User: What are the target and the starting design, and how do they sit together?

Advisor: The target is a DUF4174 domain-containing protein from Thioclava: MEGSMISGMKAGISAAMLCAVGAGVNPAMADESLIEPLVVSRGDLSEYLWTNRVVLIFAPSAQDPDYRVASEMIVERRSGLRERDIVVLAETAPEQGGVLRVKFGVDGFRMLLIGKDGGIKMDEPAPIPAETLFATIDAMPMRQREMGEN

The starting design is a 91-residue minibinder: SKQADKDFKEFLKIFTEAVKLFKGDALKKAKKALKDFEEKGNKLKDADAKINHMRESFKKFVLQFKEKFTPEIAKKIAQLQDILRKIFGPS

Predicted complex (target, then binder):
């Protein structure tokens, strides 16, 4: 049972959970849960299969202008993302050689939409506007079924 | 509905074929998962409940057994996924 403890420590707490924050409600904790770090060793998205849609964001750095545009949209449109069961995973450190970055052959900024069925639905070298993202999802029969259930 | 029953039978057939390809202790566990899937599925008369059962069972099976998938098992798993994609459409 030794391997599970070691894996838990590596994948456990992001540095952001330990950050002290100023007065008032801490939006950094909410923002942390909105955009999760794509773990370097993650080799597939089977955890999300038939449960969530996944937005994957790859950027050459956390300061990348396209990454900032995408991140700002995610924060602004969080309720629409949550309504559509979207999990956002981001990787901004190409030097770490993340498994999925290599598999997708990423160079520069890349933003993808992965459906609940695990299929690539969008794959763009630039930020996907929220209107385009939501319109694409809302046209899907599965999304229409979800909305009819509510 | 007749379509949900037809889809369930096709899914069960391929799921059975996939389980038979496991070896050793994984085979015992996969057979249990298959048995539980079939028993619950046969009791479900509502079409939506039946197709949701298929989807949830598939998700659990993949998460539990993916480290044991051989290329032949993965081929059967892909066939099961294709059935689900036809039922639910783009997702």
């Amino acid at each position: 049972m030794e391997g599970s403890m070691i894996s838990g420590m590596k994948a456990g707490i992001s540095a952001a959970m330990l950050c002290a924050v100023g007065a008032g409600v801490n939006p950094a904790m909410a923002d942390e849960s909105l955009i999760e770090p794509l773990v370097v060793s993650r080799g597939d998205l089977s955890e999300y299969l038939w449960t969530n849609r996944v937005v994957l964001i790859f950027a050459p750095s956390a300061q990348d202008p396209d990454y900032r545009v995408a991140s700002e949209m995610i924060v602004e449109r969080r309720s629409g993302l949550r309504e559509r069961d979207i999990v956002v995973l981001a990787e901004t450190a190409p030097e770490q050689g993340g498994v999925l970055r290599v598999k997708f052959g990423v160079d520069g900024f890349r933003m993808l939409l992965i459906g609940k069925d695990g299929g690539i639905k969008m794959d763009e070298p630039a930020p996907i506007p929220a209107e385009t993202l939501f319109a694409t999802i809302d046209a899907m029969p599965m999304r229409q079924r979800e909305m009819g259930e509510n | 509905s007749k379509q949900a029953d037809k889809d369930f039978k096709e899914f069960l057939k391929i799921f059975t074929e996939a389980v038979k390809l496991f070896k050793g202790d994984a085979l015992k566990k996969a057979k249990k998962a298959l048995k539980d899937f079939e028993e619950k599925g046969n009791k479900l008369k509502d079409a939506d409940a039946k197709i949701n059962h298929m989807r949830e069972s598939f998700k659990k099976f993949v998460l539990q057994f993916k480290e044991k998938f051989t290329p032949e098992i993965a081929k059967k798993i892909a066939q099961l996924q294709d059935i689900l994609r036809k039922i639910f459409g783009p997702s």

The structures and effects described here all come from a structure prediction model, so real binding may differ.

The binder's third and fourth helices surround Trp50 in a target loop, using Arg55, Phe58, Gln81, Leu84 and Phe88. Binder Lys66 and Arg85 form salt bridges with target Asp44 and Asp117, while the tail, Pro90 and Ser91, lies against target Met142.

User: Would changing the binder's arginine 55 to tryptophan and phenylalanine 88 to glutamate strengthen its grip?

Advisor: No, the predicted grip is far weaker. Both original residues rest against target Trp50 and Met142, and the candidate has no reliable placement. A charge on that greasy patch may be costly, but the tryptophan could also be responsible.

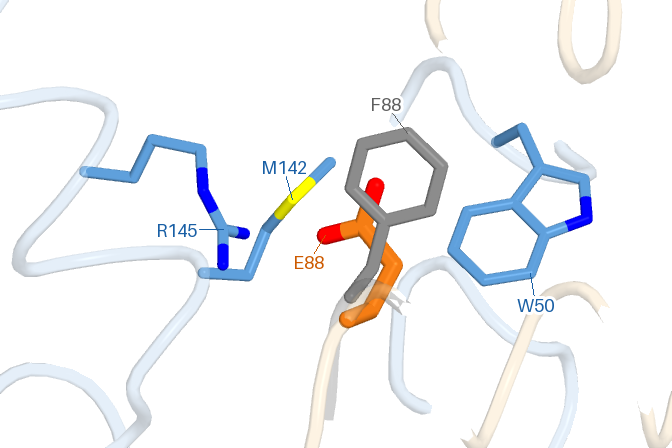
Phenylalanine 88 to glutamate, overlaid on the earlier pose near Trp50, Met142 and Arg145, with the old side chain gray, the new one orange and target residues blue. Throughout, dashed lines are the polar contacts of just the one model drawn; the text goes by what most predictions agree on, which may be fewer bonds.

User: Could alanine 18 to methionine with glutamine 81 to asparagine cost some grip?

Advisor: No, the modelled grip tightens, and this candidate becomes the parent sequence. The shorter Asn81 stops leaning on target Trp50 but keeps hydrogen bonds to it and to the Asp117 backbone. Binder Ser91 gains contact with Trp50, while Lys59 loses its hydrogen bond to target Thr51. Position 18 stays off the interface, though its share of the gain is unknown.

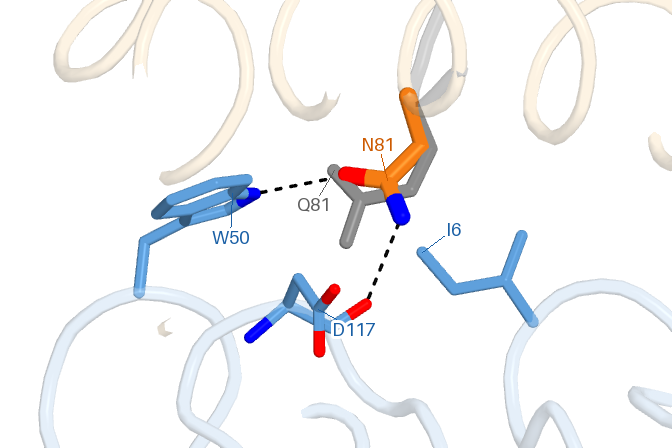
Glutamine 81 to asparagine near target Ile6, Trp50 and Asp117, with the old binder overlaid on the new pose.

User: Should arginine 55 to tyrosine with glutamate 67 to glutamine be considered a gain-of-binding candidate?

Advisor: No, it is predicted to lose a great deal of binding. Tyr55 touches target Trp50 and hydrogen-bonds to its backbone but gives up Met142. Position 67 makes no lasting contact either way, so the contacts hardly explain a drop this large.

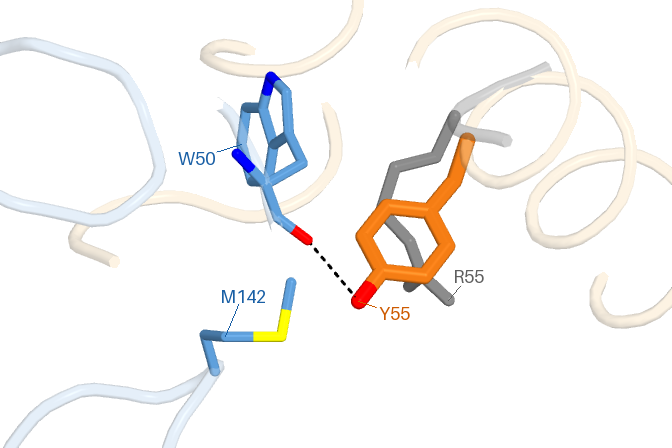
Arginine 55 to tyrosine beside target Trp50 and Met142.

User: Rate arginine 55 to lysine with leucine 84 to phenylalanine.

Advisor: Most likely neutral in the model, so the parent sequence stays. Both new residues touch target Trp50, though Lys55 misses Met142. The binder shifts, and its Lys59 and Lys66 pick up polar links to target Thr51 and Asp44, perhaps offsetting any cost.

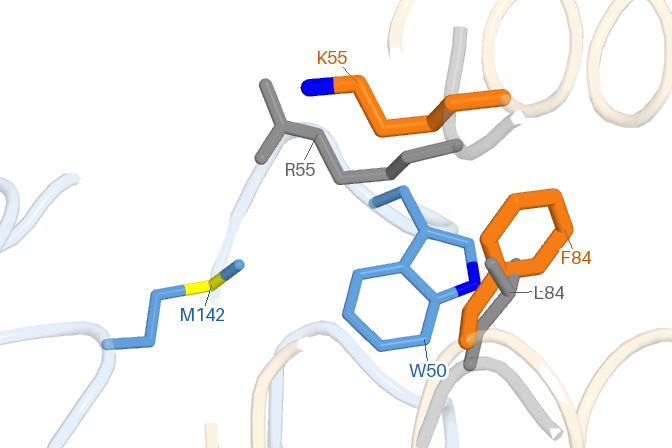
Arginine 55 to lysine and leucine 84 to phenylalanine near target Trp50 and Met142.

User: Would arginine 55 to methionine with asparagine 81 to glutamine strengthen the grip?

Advisor: No, the computed grip weakens. Met55 keeps target Trp50 but not Met142. Gln81 leans on Trp50 again, binder Ser91 comes off it, and Lys59 regains target Thr51. That reverses the earlier rearrangement, suggesting that asparagine suits position 81 better, although the methionine may contribute.

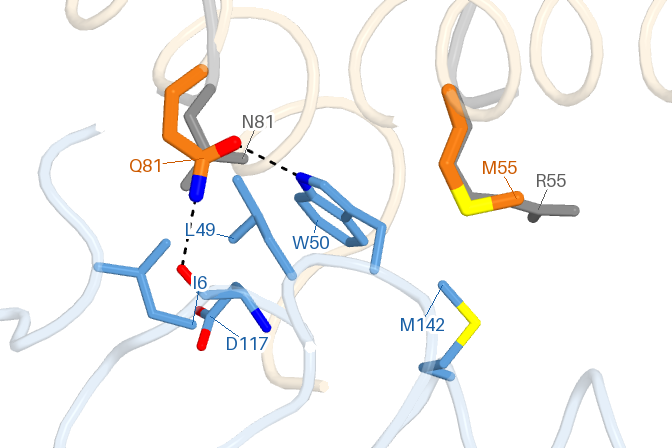
Asparagine 81 to glutamine and arginine 55 to methionine near target Leu49, Trp50, Asp117 and Met142.

User: Could glutamate 67 to aspartate with leucine 84 to tyrosine cost some grip?

Advisor: Yes, the predicted grip loosens sharply. Tyr84 still meets target Trp50, but the binder shifts, parting its Leu63 from target Glu47 and its Pro90 from target Met140. Since phenylalanine appears tolerable at 84, the added hydroxyl is a suspect, though Asp67, away from the interface, cannot be cleared.

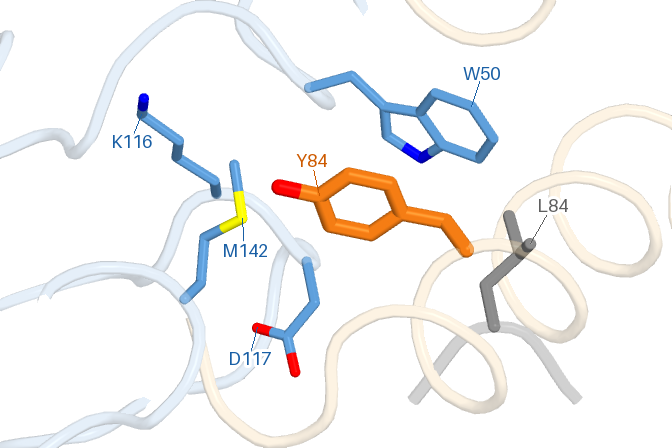
Leucine 84 to tyrosine among target Trp50, Lys116, Asp117 and Met142.

User: Should phenylalanine 58 to asparagine with leucine 84 to isoleucine count as a gain of binding?

Advisor: No, the expected loss is large, and the model cannot place the binder with confidence. In the parent sequence, Phe58 covers target Leu49 and Trp50, and Leu84 also meets Trp50. A small polar residue and a differently branched one plausibly spoil that hydrophobic seat.

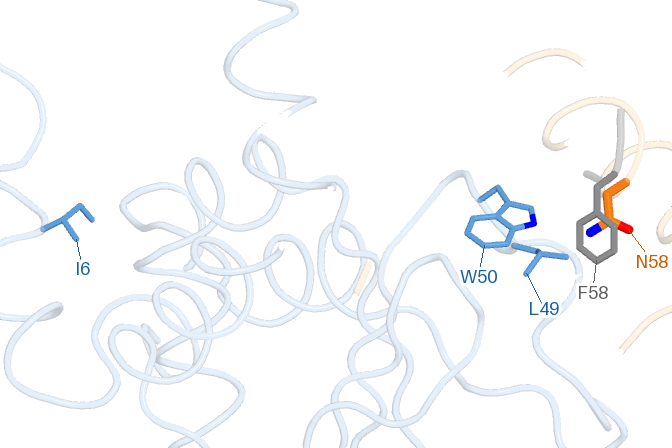
Phenylalanine 58 to asparagine near target Ile6, Leu49 and Trp50.

User: Rate leucine 63 to asparagine.

Advisor: Neutral, most likely, by the prediction, and it is not kept. Leu63 rests on target Glu47, whereas Asn63 only grazes Ser46 and Glu47. A greasy side chain apparently adds little at this polar edge.

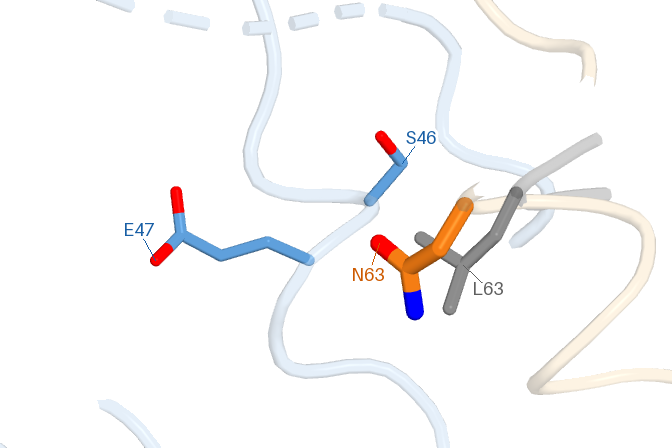
Leucine 63 to asparagine beside target Ser46 and Glu47.

User: Would phenylalanine 69 to methionine strengthen the grip?

Advisor: No, predicted binding stays roughly where it is, as does the parent sequence. Neither residue in this binder loop holds on to the target. Binder Lys66 comes near the similarly charged target Arg42, without evident cost.

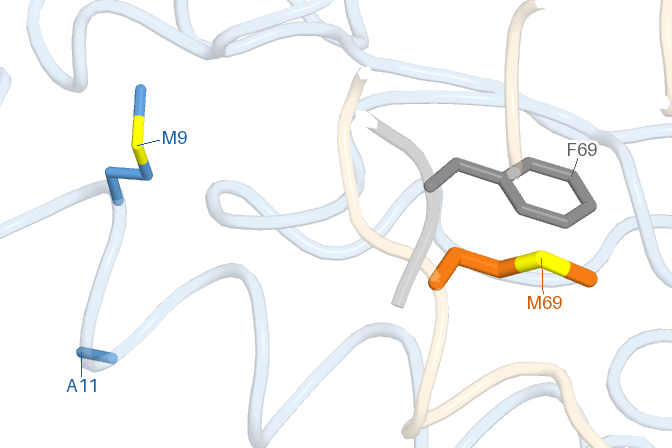
Phenylalanine 69 to methionine near target Met9 and Ala11.

User: Could alanine 74 to aspartate with serine 91 to leucine cost some grip?

Advisor: Yes, the modelled grip becomes much looser. Ser91 nestles among target Trp50, Lys116, Asp117 and Met142, its backbone hydrogen-bonding to Arg53 and Lys116. Leu91 loses all of this, suggesting it is too bulky for the niche. Asp74 merely brushes target Ile6, but its effect cannot be separated.

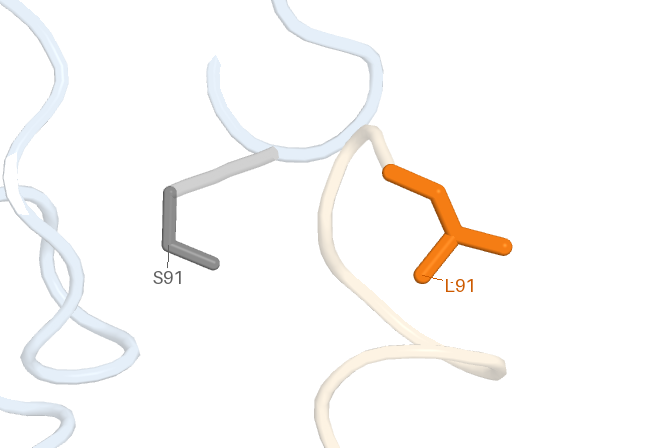
Serine 91 to leucine, with the old binder overlaid on the new pose and no target residue close enough to draw.

User: Should proline 90 to aspartate be considered a gain-of-binding candidate?

Advisor: Yes, it gains predicted binding and becomes the parent sequence. Asp90 gives up proline's contact with target Pro141, keeps Met140 and the backbone hydrogen bond to Met142, and adds a salt bridge to Lys121. Binder Lys59 also regains target Thr51. The new charge pair seems to outweigh repulsion from nearby target Asp117.

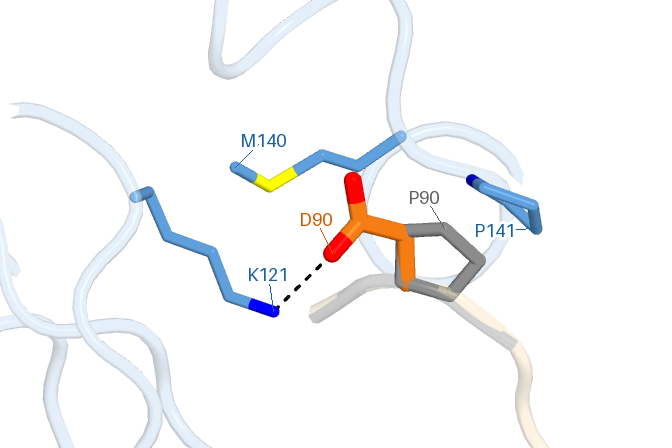
Proline 90 to aspartate near target Lys121, Met140 and Pro141.

User: Rate asparagine 81 to isoleucine with aspartate 90 to asparagine.

Advisor: Most likely very harmful, according to the model. Ile81 lacks the amide that hydrogen-bonds to target Trp50 and Asp117, and it leaves the interface. Uncharged Asn90 reduces the salt bridge with target Lys121 to a hydrogen bond. The binder shifts too, and its Asp48 loses a salt bridge with target Arg145. Either change could drive the loss.

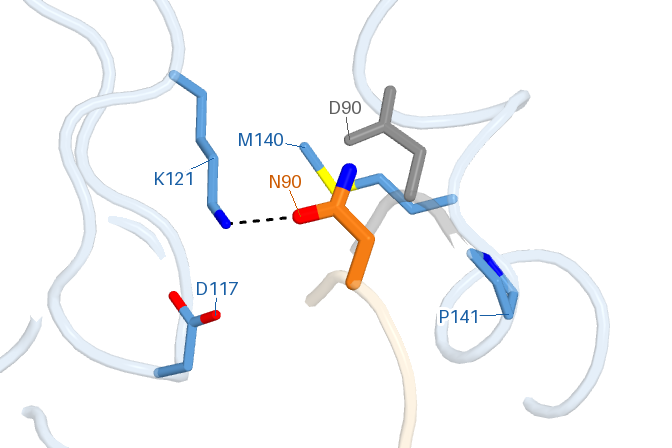
Aspartate 90 to asparagine near target Asp117, Lys121, Met140 and Pro141.

User: Would arginine 55 to glutamate with aspartate 90 to glutamate strengthen the grip?

Advisor: No, it weakens the expected grip. Glu55 retains target Trp50 without Met142. Glu90 keeps the backbone bond to Met142 but lies against target Lys121 with no salt bridge. Side-chain length may therefore matter alongside charge, though the two changes are confounded.

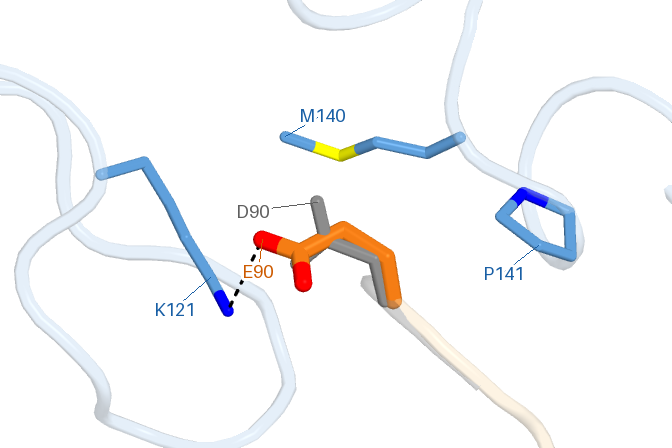
Aspartate 90 to glutamate near target Lys121, Met140 and Pro141.

User: Could leucine 63 to phenylalanine with leucine 84 to valine cost some grip?

Advisor: Yes, the computed grip loosens greatly. Phe63 loses target Glu47. Val84 still touches target Trp50, but binder Phe88 no longer does. Because asparagine at 63 sheds most of its contact harmlessly, disturbed packing around Trp50 is the likelier cause.

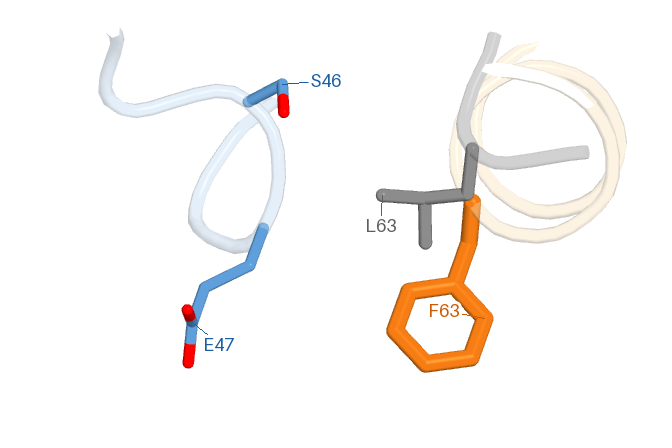
Leucine 63 to phenylalanine beside target Ser46 and Glu47.

User: Should lysine 2 to asparagine with arginine 55 to proline count as a gain of binding?

Advisor: Yes, it gains binding in the model and becomes the parent sequence. Position 2 stays clear of the target. Pro55 touches target Trp50 and gives up Met142, so losing that contact cannot by itself explain the other results at 55. Binder Lys59 moves from Trp50 to target Glu47, hydrogen-bonding to its backbone. The compact proline may allow this adjustment, but neither change is tested alone.

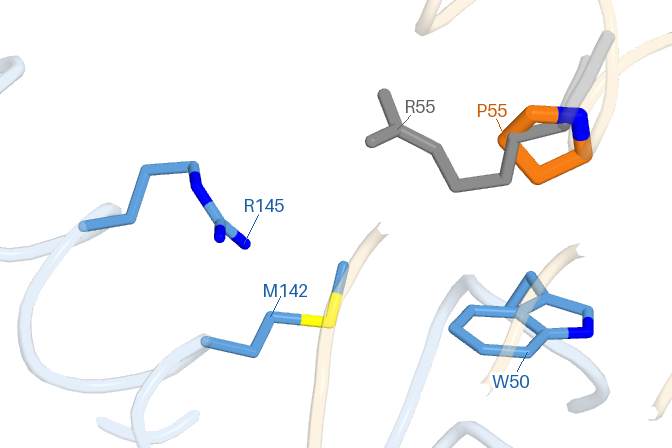
Arginine 55 to proline near target Trp50, Met142 and Arg145.

User: Which design is best overall?

Advisor: That last candidate, with a confidently modelled interface and far better predicted binding than the start. It carries Asn2, Met18, Pro55, Asn81 and Asp90: SNQADKDFKEFLKIFTEMVKLFKGDALKKAKKALKDFEEKGNKLKDADAKINHMPESFKKFVLQFKEKFTPEIAKKIAQLNDILRKIFGDS

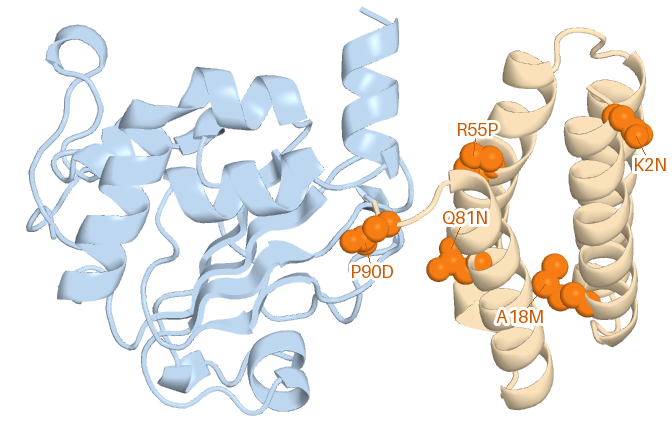
The final complex, with the target pale blue, the binder pale orange and side chains that differ from the start as orange spheres.

User: What does this target want from a binder?

Advisor: The predictions favor a hydrophobic seat for target Trp50, built from binder Phe58, Leu84 and Phe88, with proline at 55 and a short hydrogen-bonding amide at 81. They favor a tail with aspartate at 90, pairing with target Lys121, and a small residue at 91. Binder Arg85 and Lys66 supply positive charges for target Asp117 and Asp44, while Lys59 bonds to target Glu47 and Thr51. Positions 63 and 69 look more forgiving.

The warnings come from paired changes and are less certain. The predictions disfavor polar or charged replacements at 58 and 88, large aromatics at 55, tyrosine, valine or isoleucine at 84, a greasy residue at 81, loss of the salt bridge at 90, and bulk at 91.